# A nanobody on the helices of Mediator complex subunit 10

The starting design was a nanobody that set all three of its CDR loops against a helical surface of Mediator complex subunit 10 from Eurotiales. The structures and binding effects described here all came from computational prediction, and none was measured in a laboratory.

Target sequence, possibly a single domain of the protein: MASQGNADRLQQLDQKMTDLIDAFESLPQVQPPNPHPTAFFLLDFIRNSHKMLKNVDAEQYASGDSAAHETVKEVIGRNQFANLLLNDSSGKLSLMTGGDPSNPIDFGPDIKAKARSLTE

Starting nanobody: QVQLQESGGGLVQPGGSLRLSCAASGFTILPYGMSWVRQAPGEGREWVSGINALGSNTDYADSVKGRFTIARDNVKNTLYLLMDSLKSDDTAVYYCAKAYSYRISGDLSDFNSWGQGTQVTVSS

A model of the two together, with the target as the first chain:
Amino acid sequence: MASQGNADRLQQLDQKMTDLIDAFESLPQVQPPNPHPTAFFLLDFIRNSHKMLKNVDAEQYASGDSAAHETVKEVIGRNQFANLLLNDSSGKLSLMTGGDPSNPIDFGPDIKAKARSLTE
Amino acid sequence: QVQLQESGGGLVQPGGSLRLSCAASGFTILPYGMSWVRQAPGEGREWVSGINALGSNTDYADSVKGRFTIARDNVKNTLYLLMDSLKSDDTAVYYCAKAYSYRISGDLSDFNSWGQGTQVTVSS
């Protein structure tokens, strides 16, 4: 495939992650003074994955550089894990992050749809 | 710096036990499936055991099933392999491996970070 097709895919992934982060940042549960620890953990996790993606050299990715492609593959794997956690109803995420299992967050269909789109 | 460092290997008699540890630094193991892979002298690498990111599922090669136990501690950022009833066939260098994904994989191409290995020798 042409190197422009790879550059477009990288830009699309970056935009999808930006959109998810923006939606997450709008949640009341991540706002001061008392952000919910589970919501904040997930937002921070997704932000760190996005930072990994932003460090990928677009020209190297477009040209097929193996290290650039391995980094993007790892970012996609991290997005798959975030999607798993967003859909976890067991309370295990709340316990892991210092939240209250009896007061779970409903992230809503918009955030869940955006997260799922990052795994494709 | 992403690093995996194995320890706990050594010389042991047949029927003995060892506990291997793999300490991760420069990254958290939390989102990743983790595995132990071994290489006996003159042989290729053989996947031994894997555990998914949350630790809710484990899997083992048939040759070690019932004798080895994989565990992870995401707070200490460490992977473990408890080896019981050791046999001479278990003699190998044991490697810790990090997957791209949160799932268990026995496919060696799915691992993107490896430790330097720890020698396990089972002999009388």
């Amino acid at each position: 495939m042409a190197s422009q097709g790879n550059a477009d895919r990288l830009q699309q992934l970056d935009q999808k992650m930006t959109d998810l982060i923006d939606a997450f940042e709008s949640l009341p549960q991540v706002q001061p003074p008392n952000p919910h620890p589970t919501a904040f953990f997930l937002l921070d996790f997704i932000r760190n994955s996005h930072k990994m993606l932003k460090n990928v050299d677009a020209e190297q990715y477009a040209s097929g550089d193996s290290a650039a492609h391995e980094t993007v593959k790892e970012v996609i794997g991290r997005n798959q894990f975030a999607n798993l956690l967003l859909n976890d109803s067991s309370g295990k995420l709340s316990l892991m992050t210092g939240g209250d299992p009896s007061n779970p967050i409903d992230f809503g269909p918009d955030i869940k749809a955006k997260a799922r789109s990052l795994t494709e | 710096q992403v690093q995996l460092q194995e320890s706990g290997g050594g010389l042991v008699q047949p029927g003995g036990s060892l506990r291997l540890s793999c300490a991760a630094s420069g990254f958290t193991i939390l989102p990743y499936g983790m595995s132990w892979v071994r290489q006996a002298p003159g042989e290729g690498r053989e996947w031994v055991s894997g555990i998914n990111a949350l630790g809710s599922n484990t899997d083992y090669a048939d040759s070690v099933k019932g004798r080895f136990t994989i565990a992870r501690d995401n707070v200490k950022n460490t992977l473990y392999l408890l080896m019981d009833s050791l046999k001479s066939d278990d003699t190998a260098v044991y490697y810790c491996a990090k997957a791209y994904s949160y799932r268990i994989s026995g496919d060696l191409s799915d691992f993107n970070s490896w430790g330097q290995g720890t020698q396990v020798t089972v002999s009388s």

Residues are numbered sequentially along each chain, not by an antibody scheme. On one side of the site, the binder's L30, P31, A53, L54 and Y102 gathered around target F81, in a largely hydrophobic patch that included F41, F45, L84 and M96. The other side was charged. There, target E74 formed a salt bridge with binder K98 and hydrogen bonds with binder Y32 and N112. Binder Y100 lay along target E70, K73 and E74, with a hydrogen bond to E70.

Each candidate carried one substitution and was compared with its parent, the best design up to that point.

## CDR2 and the charged patch

The candidate with N52D, in CDR2, scored above the starting design and became the parent. Neither asparagine nor aspartate kept a steady contact with the target, but nearby binder S56 gained a hydrogen bond to target K92. The benefit may have been indirect, with the aspartate adjusting the loop or making its surroundings more hospitable to a lysine.

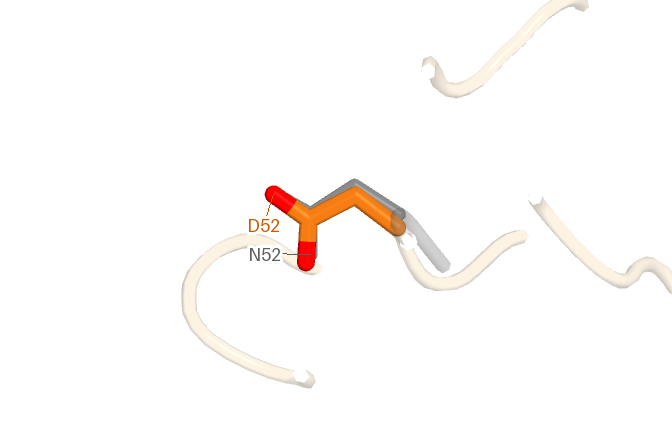
The N52D site, with the old side chain in gray and the new one in orange; target residues, blue in the close-ups, are too distant to appear here. In every panel, a dashed line is a polar contact in that particular model; the discussion ignores those that don't recur across predictions.

In CDR3, Y100Q was predicted to destabilize the complex severely. The parent's tyrosine rested against target E70, K73 and E74, though by now without its hydrogen bond. With glutamine, the nanobody could not be placed reliably on the target. Glutamate and lysine have nonpolar stems beneath their charged tips, and a broad ring probably covered these better than a flexible amide could.

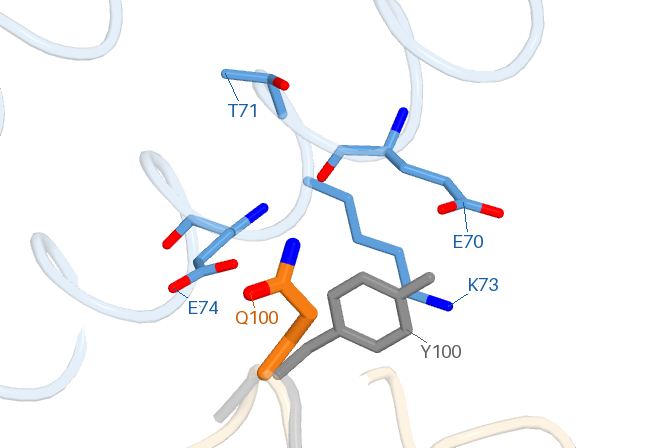
Y100Q laid onto the earlier design's pose, beside target E70, T71, K73 and E74.

Y32F, in CDR1, scored far below the parent. Phenylalanine still lay against target E74 and R78, but the tyrosine's hydrogen bonds to both were gone. The return of the bond between binder Y100 and target E70 did not make up the loss. Since the substitution removed only a hydroxyl, the two charged residues seem to have needed a polar partner as well as a ring.

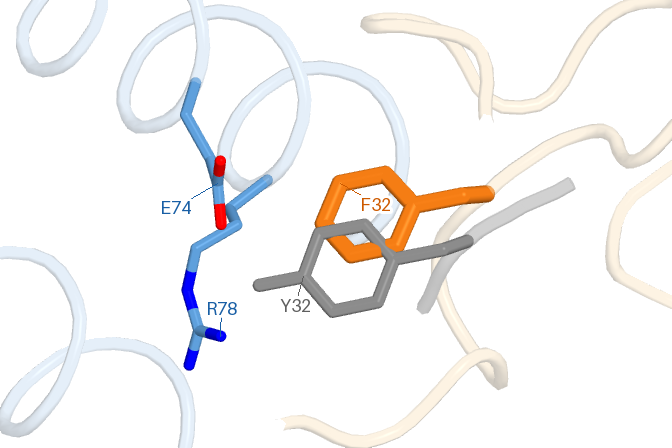
Y32F with target E74 and R78.

## The rim of the interface and the CDR3 face

The CDR3 substitution S101F was predicted to stabilize the complex and was carried forward with N52D. Serine had only grazed target Q80, and phenylalanine made similarly faint contact with G77 and Q80. A ring might shelter the helix surface left exposed by a glycine, but such light contacts did not establish the cause of the gain.

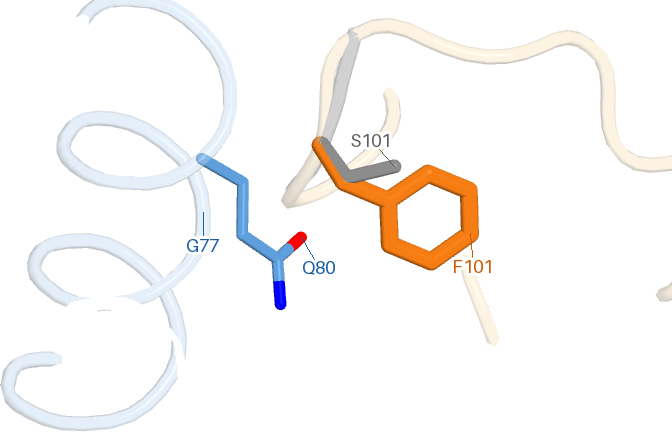
S101F near target G77 and Q80.

With S56N in CDR2, the candidate scored about level with the parent, so serine stayed. Both side chains formed a hydrogen bond to target K92. A hydroxyl and an amide each offer an oxygen to a lysine, and either apparently sufficed.

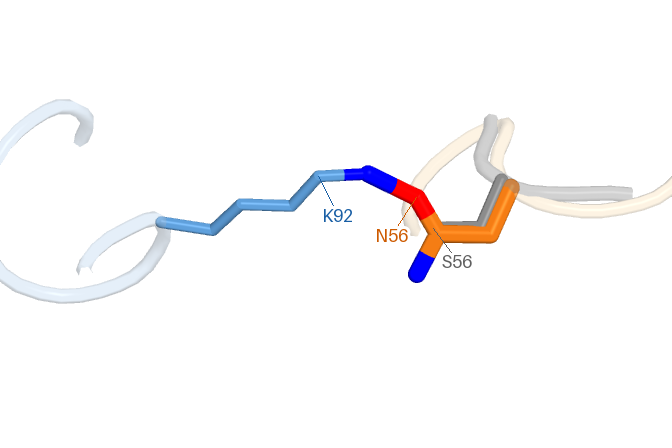
S56N beside target K92.

Enlarging the CDR3 ring through F101W put the candidate below the parent. Tryptophan brushed target G77 and Q80 just as phenylalanine had, so its extra bulk brought no new partner. Its shape or its polar ring nitrogen may have suited the site less well, although the contacts did not distinguish the two.

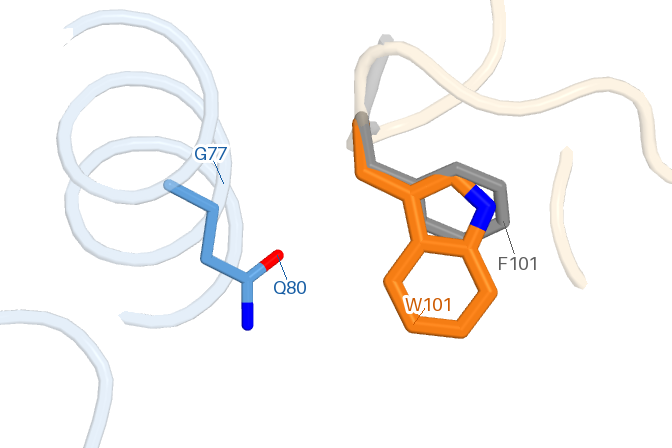
F101W with target G77 and Q80.

Y100F, one position earlier in the loop, scored above the parent and joined N52D and S101F in the design. Phenylalanine preserved the packing against target E70, K73 and E74, while binder D110 gained a salt bridge to K73. Taken with Y100Q, this suggested that the ring was the useful part of residue 100. The same loss of a hydroxyl had been costly at binder position 32, where the parent was using it for hydrogen bonds.

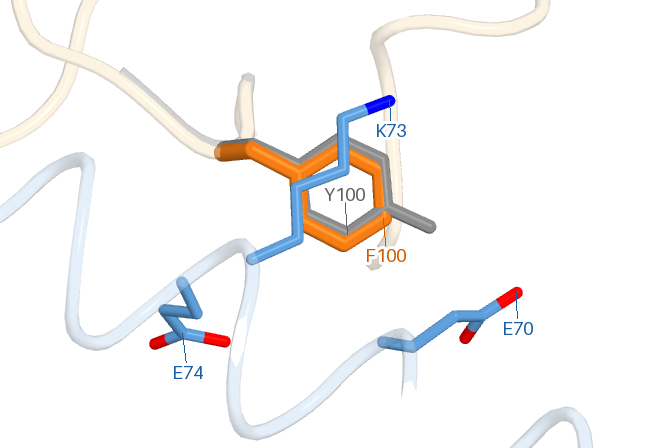
Y100F against target E70, K73 and E74.

Farther along CDR3, S109R left the predicted stability essentially unchanged and was not kept. Serine and arginine alike scarcely reached target K73. A positive charge near a lysine might have been unfavorable, but this position was probably too peripheral for it to matter.

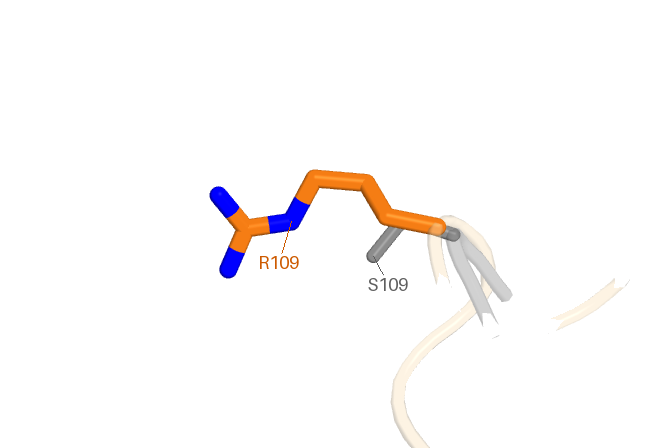
The S109R site, with no target residue close enough to be drawn.

## CDR1 and CDR3 across the two patches

P31A, in CDR1, was predicted to destabilize the complex. Alanine touched the same target residues as proline, F45 and F81. Proline offers aromatic rings more nonpolar surface and also restricts the backbone, so the substitution may have thinned the packing or loosened the loop without changing the partners.

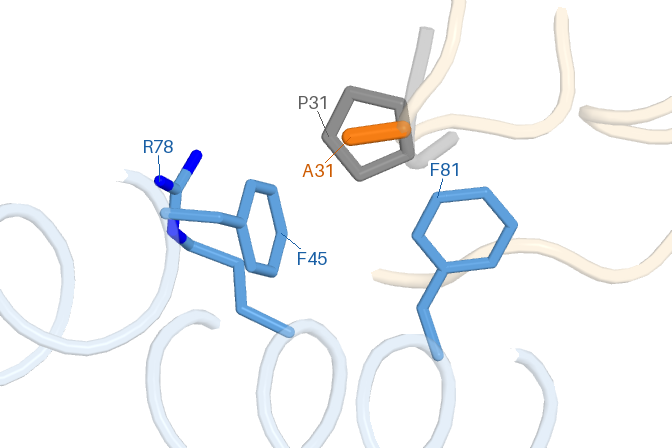
P31A among target F45, R78 and F81.

The candidate bearing N112V, in CDR3, scored far below the parent. Asparagine had made a hydrogen bond to target E74, which valine hardly touched. Other contacts disappeared too: binder L54 with target L85, binder F100 with target E70, and the salt bridge from binder D110 to target K73. Valine's side chain cannot donate a hydrogen bond, and the spread of the losses suggested that this bond helped seat the whole nanobody.

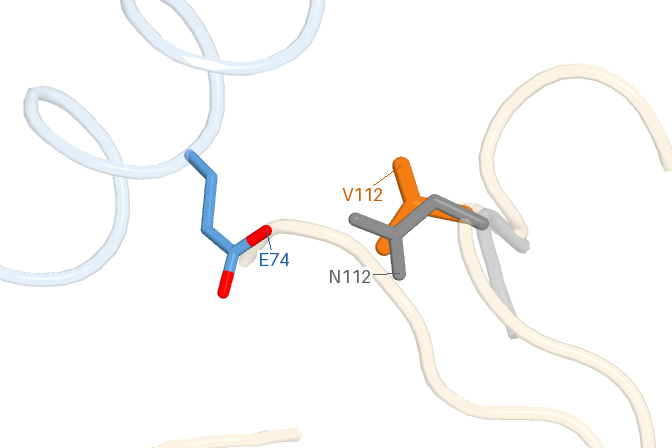
N112V next to target E74.

A large predicted destabilization followed from F101D in CDR3. Where phenylalanine had skimmed target G77 and Q80, aspartate settled against G77, and binder R103 gained a hydrogen bond to Q80. These added contacts did not explain the outcome. One possibility is that a carboxylate paid heavily for shedding water beside a helix already carrying the acidic E70 and E74.

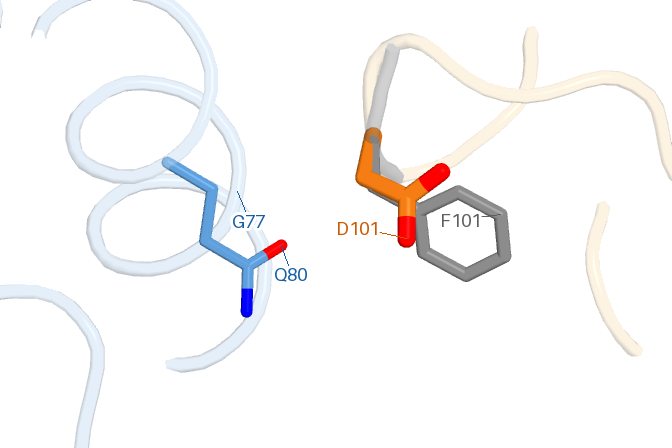
F101D near target G77 and Q80.

Back in CDR1, L30F scored below the parent. Leucine and phenylalanine both nestled among target F41, F81 and M96. The larger, stiffer side chain reached nothing new, which suggested that leucine already matched the available space.

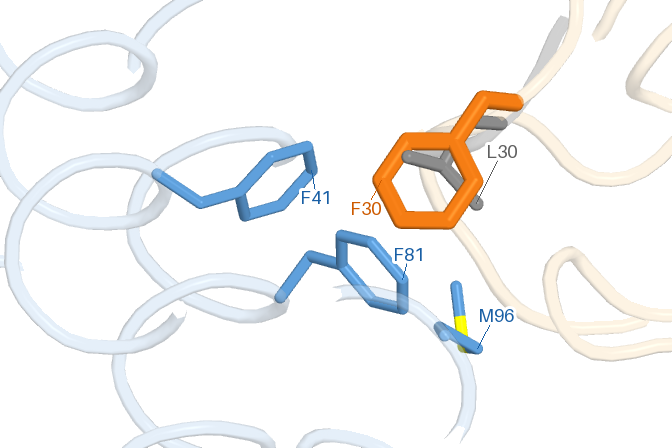
L30F among target F41, F81 and M96.

Y32N, in the same loop, was predicted to destabilize the complex. Tyrosine's packing and hydrogen bonds with target E74 and R78 gave way to a glancing contact with E74, and binder D110 lost its salt bridge to target K73. Asparagine was polar but presumably too short to stand in for tyrosine. Meanwhile, binder F101 came to rest on target K73, G77 and Q80. That may be why the penalty was milder than for Y32F, although the two candidates had different parents.

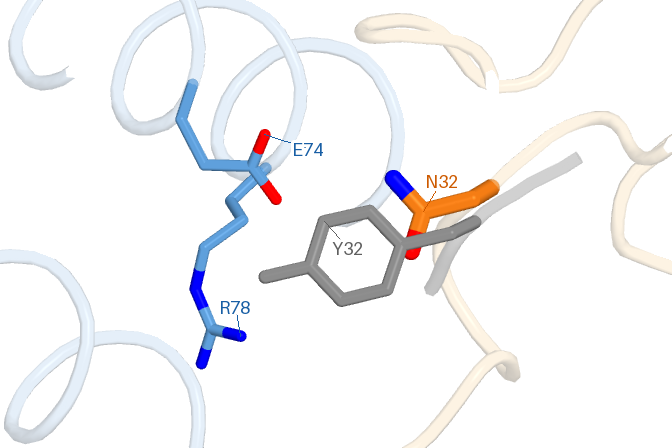
Y32N with target E74 and R78.

## The surface around target F81 and L84

Substituting L54F in CDR2 gave a candidate that scored below the parent. Leucine had lain against target F81 and L85. Phenylalanine kept F81 but exchanged L85 for L84 and M96, and binder L30 lost its own contact with F81. The larger ring may have disturbed the way CDR1 and CDR2 shared that target residue.

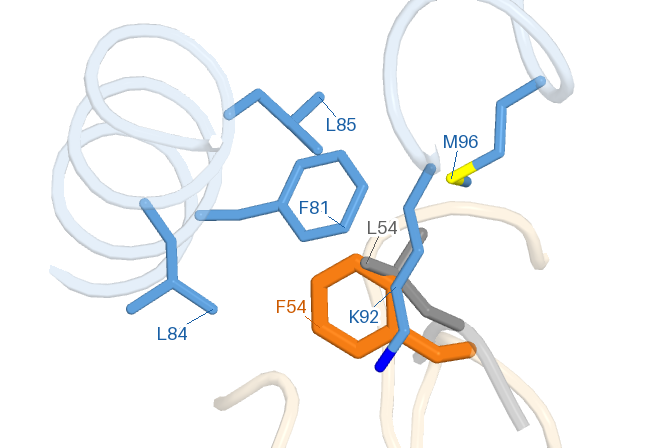
L54F with target F81, L84, L85, K92 and M96.

Y102V, in CDR3, was predicted to destabilize the complex greatly. Tyrosine had spanned target Q80, F81 and L84, whereas the valine candidate yielded no trustworthy bound arrangement. A short, branched side chain probably could not cover that stretch of helix, though this substitution did not separate the role of the ring from that of its hydroxyl.

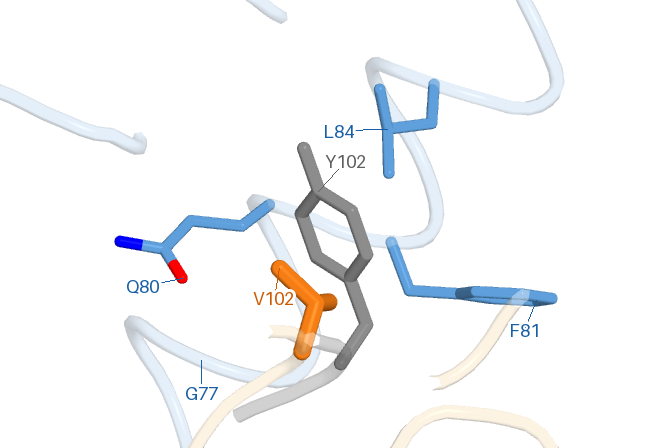
Y102V shown with target G77, Q80, F81 and L84.

## The interface as a whole

The best design combined N52D, S101F and Y100F. It scored far above the starting nanobody, and its interface was predicted with confidence.

Final nanobody: QVQLQESGGGLVQPGGSLRLSCAASGFTILPYGMSWVRQAPGEGREWVSGIDALGSNTDYADSVKGRFTIARDNVKNTLYLLMDSLKSDDTAVYYCAKAFFYRISGDLSDFNSWGQGTQVTVSS

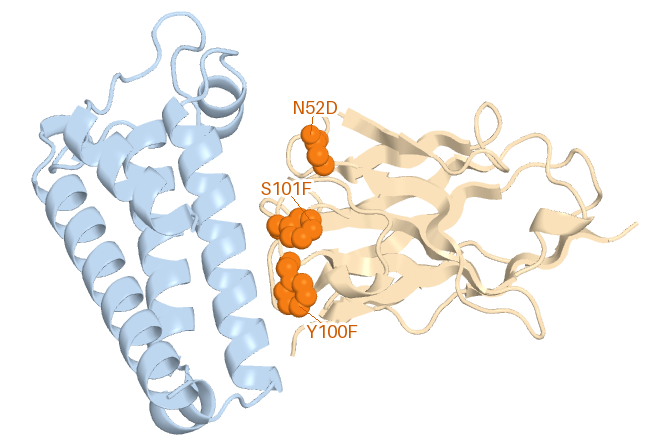
The whole final complex, with the target in pale blue, the binder in pale orange and the side chains that differ from the start as orange spheres.

On the hydrophobic patch around target F81, the predictions favored a binder with leucines at 30 and 54, proline at 31 and tyrosine at 102. Fit appeared to count for more than bulk, since enlarging either leucine to phenylalanine was unfavorable, as was shrinking the proline or the tyrosine.

On the charged patch around target E74, they favored side chains able to reach it and form hydrogen bonds: tyrosine at binder position 32 and asparagine at 112. Position 100 called for an aromatic ring, preferably phenylalanine. Salt bridges from binder K98 and D110 accompanied these contacts, though neither residue was varied.

At the rim, the predictions preferred aspartate at binder position 52 and phenylalanine at 101, and accepted serine or asparagine at 56 and serine or arginine at 109. They argued most strongly against removing the hydrogen-bonding groups at 32 and 112, giving up the rings at 100 and 102, and placing aspartate at 101.